# Nanobody mutations at the surface of a TIGR04076 family protein

A strand glutamate, flanked by a valine and a serine, lay at the centre of the site on this target, a TIGR04076 family protein from the TACK group. All structures and effects on binding described here were computed rather than measured.

Target sequence: MPYRVILTVVESRGDCPYYKVGDKIVFEEAEIVKEKSGKLCLYAIVGMAPYLTALCRDTPQEDWINRKEVIQCPDVNRPVIFKVERERI

Starting nanobody: QLQLVETGGGLVKPGGSLRLSCVVSGFLVSFGLQAWVRQAPGKELEWVSSIRIDRGTIYYEDSVKGRFTISTDNAKNTLYLQMSSLKPEDTAVYYCARALVGSDELEYWGQGTQVTVSS

Structure prediction before any mutation:
Amino acid sequence: MPYRVILTVVESRGDCPYYKVGDKIVFEEAEIVKEKSGKLCLYAIVGMAPYLTALCRDTPQEDWINRKEVIQCPDVNRPVIFKVERERI
Amino acid sequence: QLQLVETGGGLVKPGGSLRLSCVVSGFLVSFGLQAWVRQAPGKELEWVSSIRIDRGTIYYEDSVKGRFTISTDNAKNTLYLQMSSLKPEDTAVYYCARALVGSDELEYWGQGTQVTVSS
Repeated sequence: MPYRVILTVVESRGDCPYYKVGDKIVFEEAEIVKEKSGKLCLYAIVGMAPYLTALCRDTPQEDWINRKEVIQCPDVNRPVIFKVERERI
Repeated sequence: QLQLVETGGGLVKPGGSLRLSCVVSGFLVSFGLQAWVRQAPGKELEWVSSIRIDRGTIYYEDSVKGRFTISTDNAKNTLYLQMSSLKPEDTAVYYCARALVGSDELEYWGQGTQVTVSS
């Protein structure tokens, strides 16, 4: 069964114009669930996409993706850090 | 953008109580490592207590165990230190601080609040 992936901003190390602490982005398969999501920063979404495609699916239990607790936007200097949560759907 | 602001310090008699508050921004108090650290006049920084809510772990320095309680209010994004049975030895500037996600070192600090325990 696929997962709903919920990203929550837990730390913002700079003055990101798009995300504030507590903001969410919600994914279901190939869909960004717009009604449950804040702003959709192109760089953040594209940069995190490899993680998100794996997180939305069932993978073998020992796959490292199942231990991924945080991911970040690609800003090297002032990243926005997202906590990863999943719900079966 | 990370900020920590301590309040609640003051003058209190031995045996008294105070609650310190630390309002934070730029991170969720419910995720990662937050700590209270103090510095008495002429002494080195001393780690008092820490909490990692997402891991369910709390630490207390031995001299404060049973007298101090660290906690959070996630809705207000606030860290607390409830101090009771205060002694003159607890007189210090108290700082709240945060380790960045992925670090074990406290990298962001508040300005501190003075606690004075005297007759």

Numbering is sequential along each chain, not by antibody convention. Initially, the nanobody's Phe27, Arg98 and Val101 surrounded this glutamate, Glu11. Of its binding loops, CDR1 formed backbone hydrogen bonds with target Val10 and Ser12, CDR2 reached Glu69, and CDR3 met Arg13 and Ile81. Each variant was made from the best nanobody so far, the parent sequence.

## The loops around target Glu11

Mutating phenylalanine 31 to tyrosine, isoleucine 53 to valine and valine 101 to isoleucine strengthened the modelled interaction, and this variant became the parent sequence. In CDR1, Tyr31 preserved the ring's packing against target Val10, Val70 and Lys83, while CDR2 position 53 remained without steady contact. Ile101 lost backbone hydrogen bonding to target Glu11 and Arg13 but still lay against Glu11 and Ile81, so the contacts did not explain the gain.

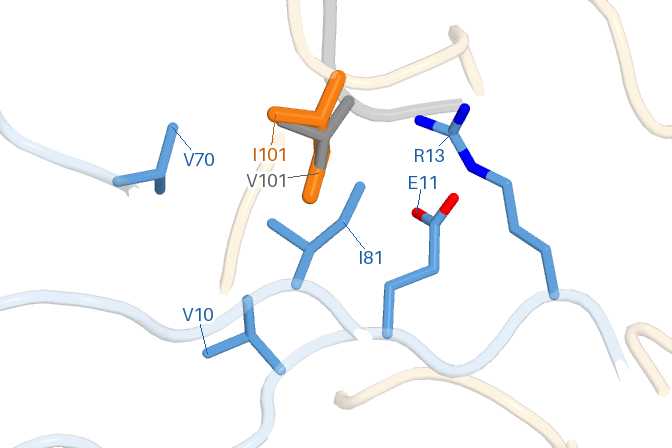
Valine 101 (gray) to isoleucine (orange), with target Glu11, Arg13 and Ile81 among the blue residues. Dashes in these pictures mark polar contacts in a single prediction; a bond that most other predictions lack is treated as absent in the text.

With phenylalanine 27 to arginine, tyrosine 31 to arginine and tyrosine 108 to glycine, the modelled interface deteriorated sharply. No reliable pose emerged. Phe27 had rested on target Glu11, and Tyr108 in CDR3 had grazed Glu11 and Arg13. Replacing both CDR1 rings with charged chains plausibly undermined packing.

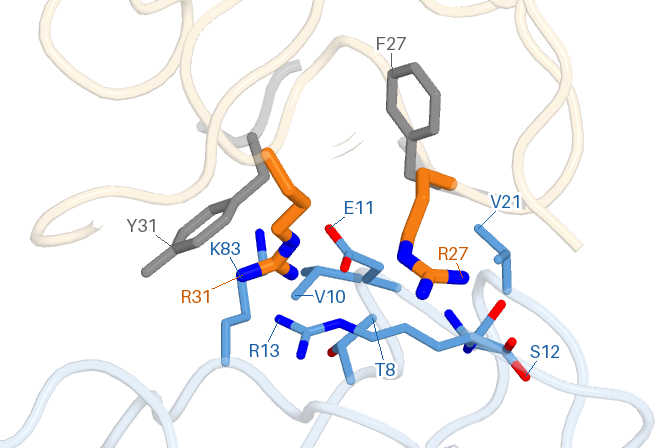
Tyrosine 31 and phenylalanine 27 to arginine, overlaid on the parent pose near target Val10, Glu11 and Lys83.

Phenylalanine 27 to arginine with leucine 100 to tryptophan was predicted to impair binding severely. The nanobody could not be placed confidently. Leu100 had only brushed target Arg13, so the lost Phe27 ring or tryptophan's bulk seemed likelier causes than losing that contact.

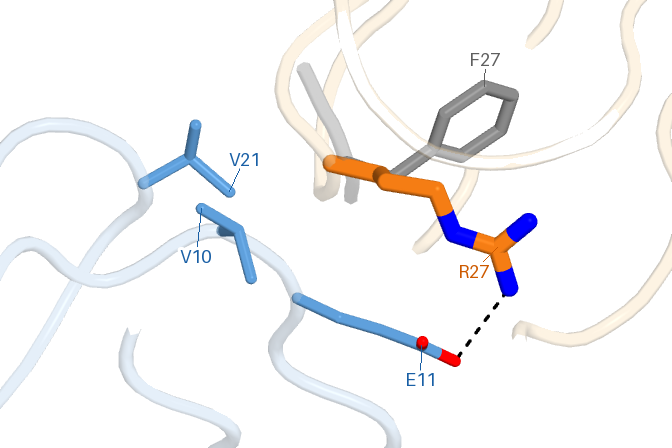
Phenylalanine 27 to arginine, with target Val10, Glu11 and Val21.

Combining phenylalanine 27 to glutamate, arginine 55 to lysine and arginine 98 to leucine made the modelled interaction far weaker. The pose was uncertain. Arg55 and Arg98 had formed salt bridges with target Glu69 and Glu11, respectively; Glu11 now lost its positive partner and may have repelled the new glutamate.

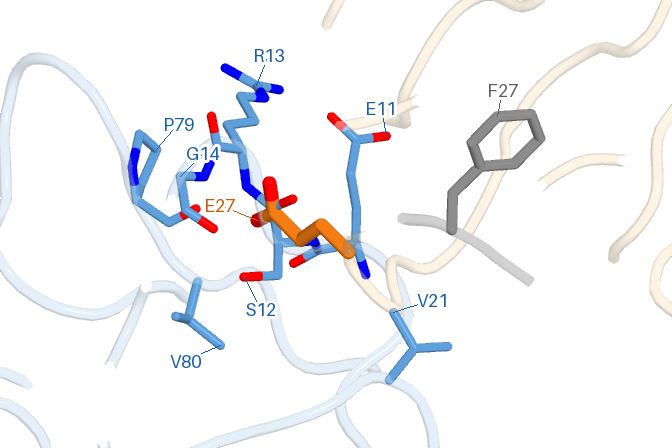
Phenylalanine 27 to glutamate, overlaid on the parent pose near target Glu11, Ser12 and Arg13.

## The target's valines and Ile81

The variant carrying tyrosine 31 to phenylalanine, isoleucine 101 to valine and glycine 102 to tyrosine had a weaker modelled interaction. Phe31 retained the ring's contacts, while Val101 packed against target Val70 and Ile81 instead of Glu11 and Ile81. Unlike glycine, Tyr102 reached target Val70 and Gln72, hydrogen bonding to the latter, yet these additions brought no net benefit.

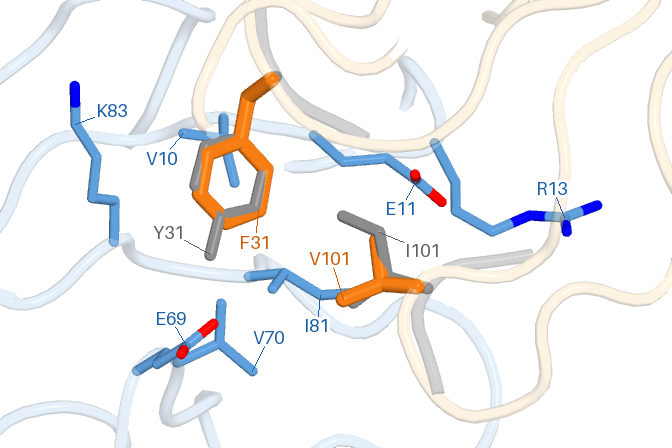
Tyrosine 31 to phenylalanine and isoleucine 101 to valine, with target Val10, Val70 and Ile81.

After mutation of leucine 28 to tyrosine and tyrosine 31 to leucine, the modelled interface deteriorated greatly. No dependable pose remained. Leu28 in CDR1 had paired its backbone with target Val10 and nestled against Val10 and Val21. Exchanging branched and aromatic shapes may have spoiled the fit to this nonpolar surface.

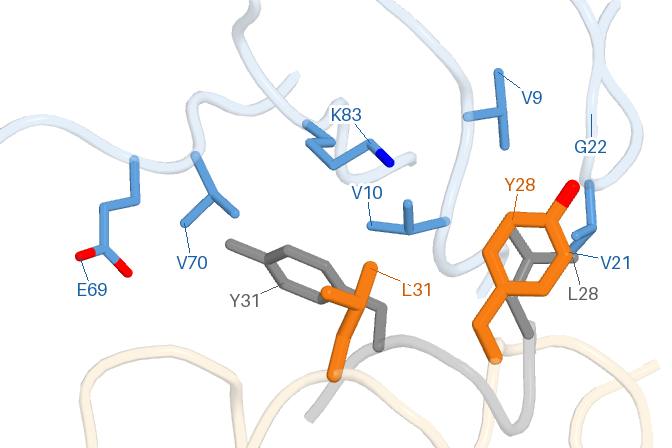
Leucine 28 to tyrosine and tyrosine 31 to leucine, with target Val10, Val21 and Val70.

Arginine 98 to serine with isoleucine 101 to leucine greatly weakened the modelled interaction, leaving the placement unresolved. Serine could not replace the salt bridge to target Glu11, and leucine's different branching might have fitted poorly against Ile81.

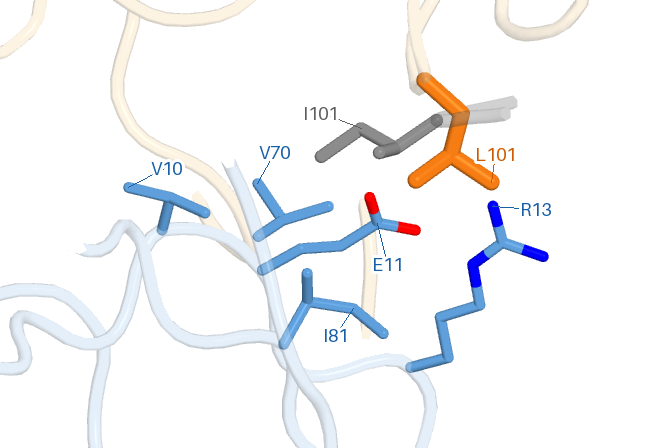
Isoleucine 101 to leucine, with target Glu11, Val70 and Ile81.

## Target Ser12, Arg13 and their surroundings

Changing glycine 26 to isoleucine and arginine 98 to asparagine was predicted to impair binding heavily, and gave no trustworthy pose. Gly26 in CDR1 had bonded backbone to backbone with target Ser12. A branched residue may have strained that geometry, while asparagine offered target Glu11 no countercharge.

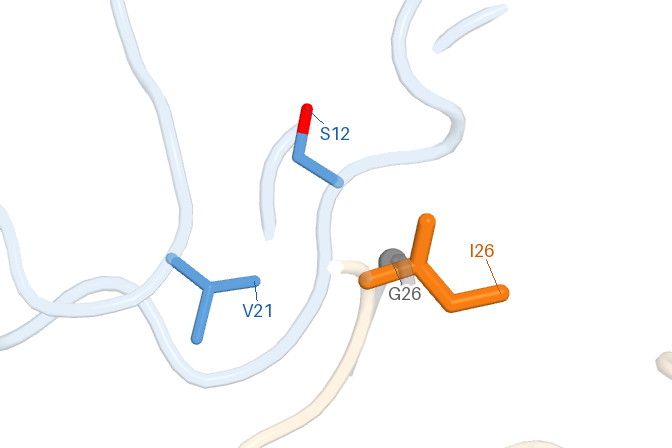
Glycine 26 to isoleucine, with target Ser12 and Val21.

Glutamine 34 to threonine, valine 53 to alanine and leucine 100 to aspartate together weakened the modelled interaction. Asp100 turned a glancing contact with target Arg13 into packing and a salt bridge, but approached the like-charged Glu11. Positions 34 (CDR1) and 53 had no steady target contact before or after, although shrinking them could have altered loop support.

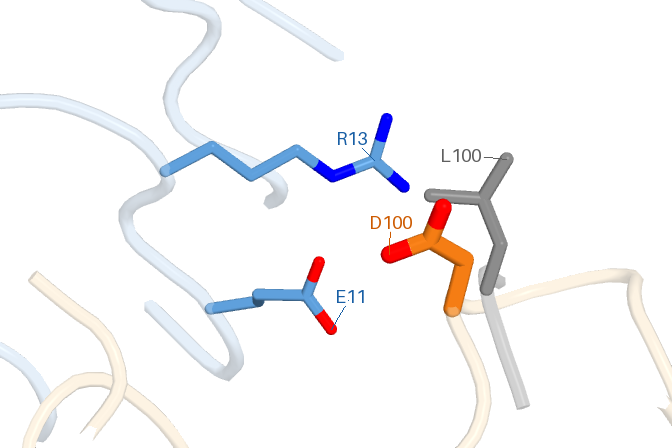
Leucine 100 to aspartate, with target Glu11 and Arg13.

For glycine 26 to arginine, leucine 28 to valine and leucine 100 to valine, the modelled interaction was much weaker. The pose could not be established. Since Leu100 had made little contact, disturbed backbone pairing with target Ser12 or reduced reach toward Val10 and Val21 seemed the likelier explanations.

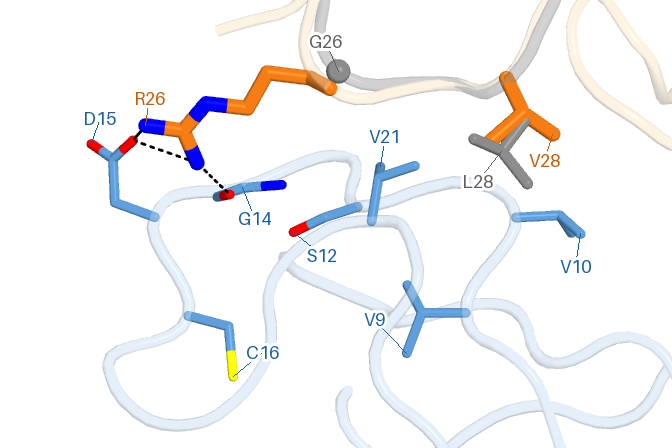
Glycine 26 to arginine and leucine 28 to valine, with target Val10, Ser12 and Val21.

Glycine 26 to lysine with isoleucine 101 to methionine caused a large deterioration of the modelled interface, without a credible pose. Losing glycine's backbone freedom beside target Ser12, or isoleucine's compact shape against Glu11 and Ile81, could have been responsible.

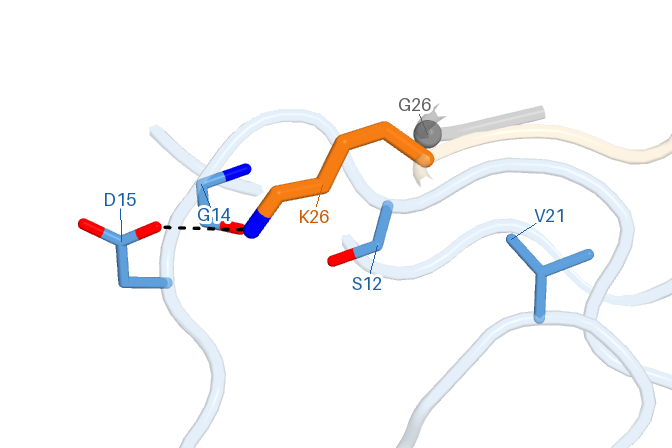
Glycine 26 to lysine, with target Ser12, Gly14 and Asp15.

## Across the site, from Ser12 to Glu69

Tyrosine 31 to phenylalanine, arginine 55 to tyrosine and isoleucine 101 to valine were together predicted to impair binding. Phe31 packed as before, and Val101 regained backbone hydrogen bonding to target Glu11 and Arg13 while also touching Val70. However, Tyr55 replaced the salt bridge to target Glu69 with a hydrogen bond, and framework Leu2 lost contact with Glu11; either loss may have contributed.

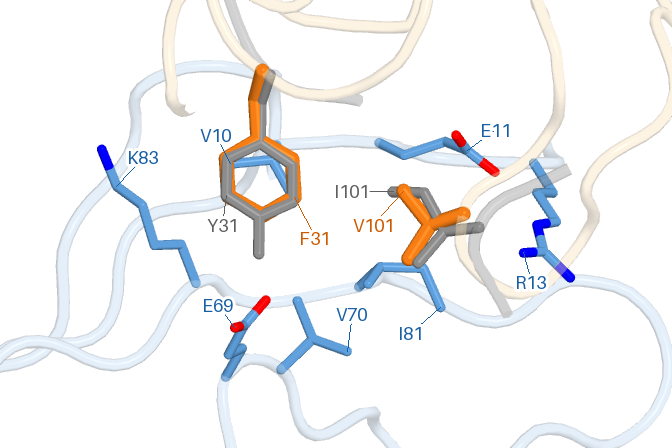
Isoleucine 101 to valine and tyrosine 31 to phenylalanine, with target Glu11, Val70 and Lys83.

With glycine 26 to histidine and leucine 100 to isoleucine, the modelled interaction got weaker. His26 kept the backbone bond to target Ser12, so that bond did not strictly require glycine. Ile100 made no lasting contact, and the nanobody's Leu2 left target Glu11 and Arg13, suggesting a loosened interface edge.

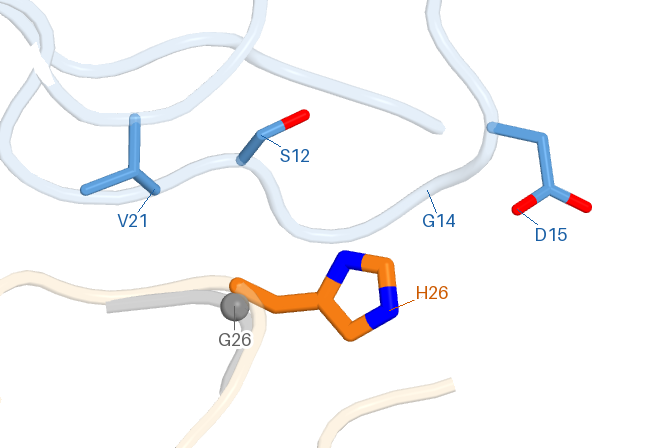
Glycine 26 to histidine, with target Ser12, Gly14 and Asp15.

Mutating tyrosine 31 to phenylalanine, valine 53 to isoleucine and leucine 100 to arginine left predicted binding essentially unchanged, and the parent sequence was kept. Phe31 preserved the ring's contacts, and Ile53 stayed off the target. Arg100 lay against target Arg13, where added packing perhaps offset charge repulsion.

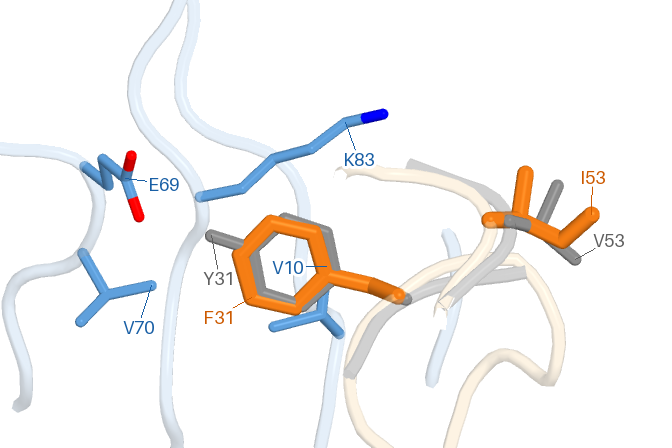
Tyrosine 31 to phenylalanine and valine 53 to isoleucine, with target Val10, Val70 and Lys83.

Phenylalanine 27 to valine, arginine 98 to tyrosine and isoleucine 101 to tyrosine weakened the modelled interaction drastically. No convincing placement was found. All the replaced residues had contacted target Glu11, which probably lost both its charge partner and its close packing.

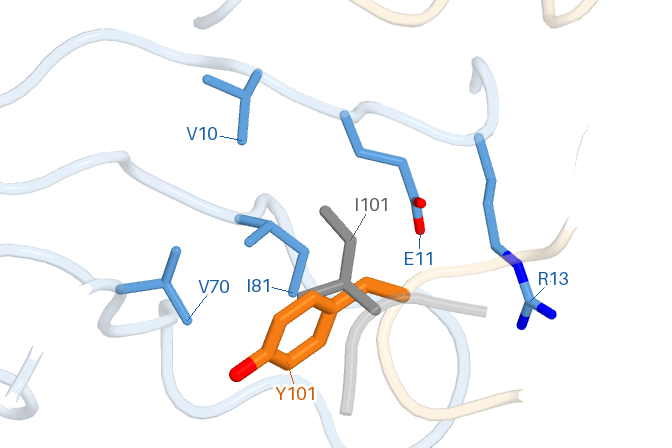
Isoleucine 101 to tyrosine, with target Glu11, Val70 and Ile81.

## Target Glu69, Gln72 and Arg13

With arginine 55 to lysine and glutamate 107 to alanine, the modelled interface improved, and both mutations entered the parent sequence. Lys55 maintained the salt bridge to target Glu69, while CDR3 position 107 had no steady contact in either form. Removing a negative charge might have eased longer-range repulsion from target glutamates, but the contacts revealed no cause.

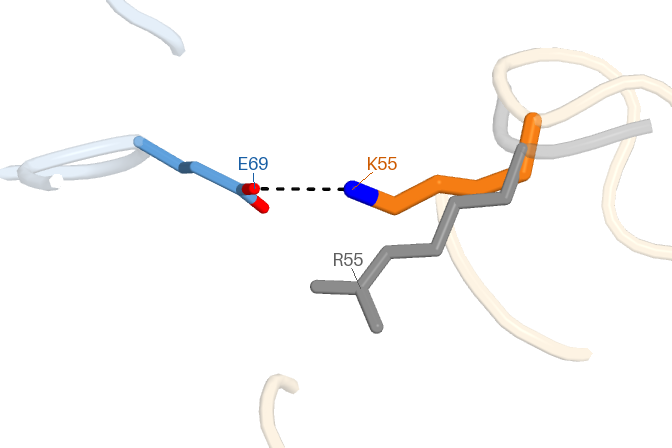
Arginine 55 to lysine, with target Glu69.

Leucine 100 to aspartate with glycine 102 to tyrosine made the modelled interaction stronger, and both were retained. Neither position had steadily touched the target in the parent sequence. Asp100 now formed a salt bridge with target Arg13, while Tyr102 covered Val70 and Ile81 and hydrogen bonded to Gln72, roles suited to a ring bearing a hydroxyl. Each mutation had appeared earlier in a variant with weaker predicted binding, suggesting that the accompanying mutations mattered.

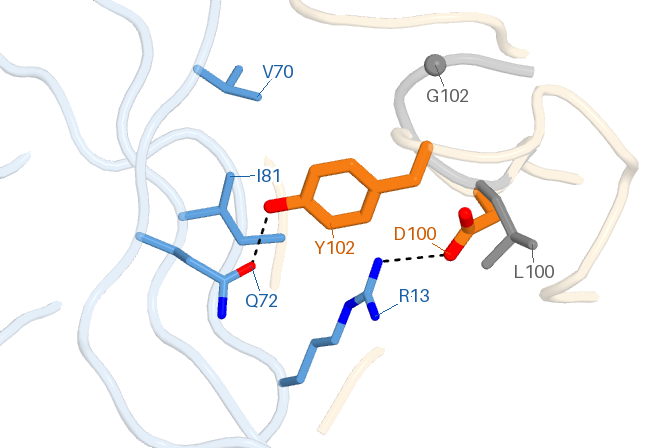
Glycine 102 to tyrosine and leucine 100 to aspartate, with target Arg13, Val70, Gln72 and Ile81.

## The whole interface

This last variant was the best overall, with a confidently modelled interface and far stronger predicted binding than the starting nanobody. It had acquired Tyr31, Val53, Lys55, Asp100, Ile101, Tyr102 and Ala107.

Final nanobody: QLQLVETGGGLVKPGGSLRLSCVVSGFLVSYGLQAWVRQAPGKELEWVSSIRVDKGTIYYEDSVKGRFTISTDNAKNTLYLQMSSLKPEDTAVYYCARADIYSDELAYWGQGTQVTVSS

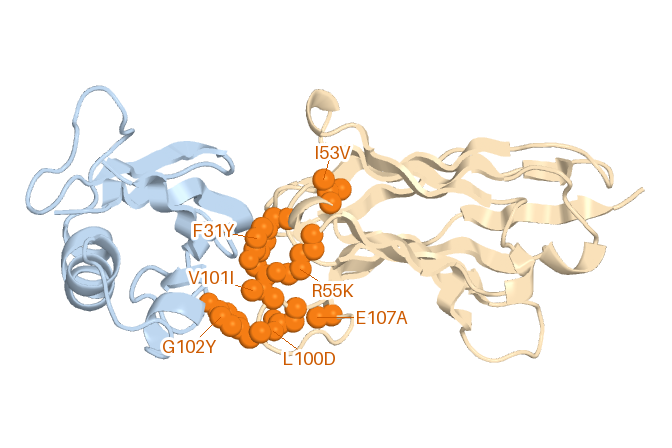
The final complex, with the target pale blue, the nanobody pale orange and side chains differing from the start as orange spheres.

The predictions favored a CDR1 backbone paired with target Val10 and Ser12, with Gly26, aromatic Phe27 against target Glu11, and Leu28 and a ring at position 31 over the target's valines. They also favored complementary charges: the binder's Arg98 for Glu11, lysine or arginine at 55 for Glu69, and Asp100, when accompanied by Tyr102, for Arg13. Branched Ile101 and aromatic Tyr102 covered target Val70 and Ile81, with the tyrosine also bonding to Gln72.

Because mutations always came in groups, these individual preferences remained inferences. The changes to avoid were replacements of the binder's Gly26, Phe27, Leu28, Arg98 or Ile101, as every variant containing one was predicted to bind more weakly than its parent sequence.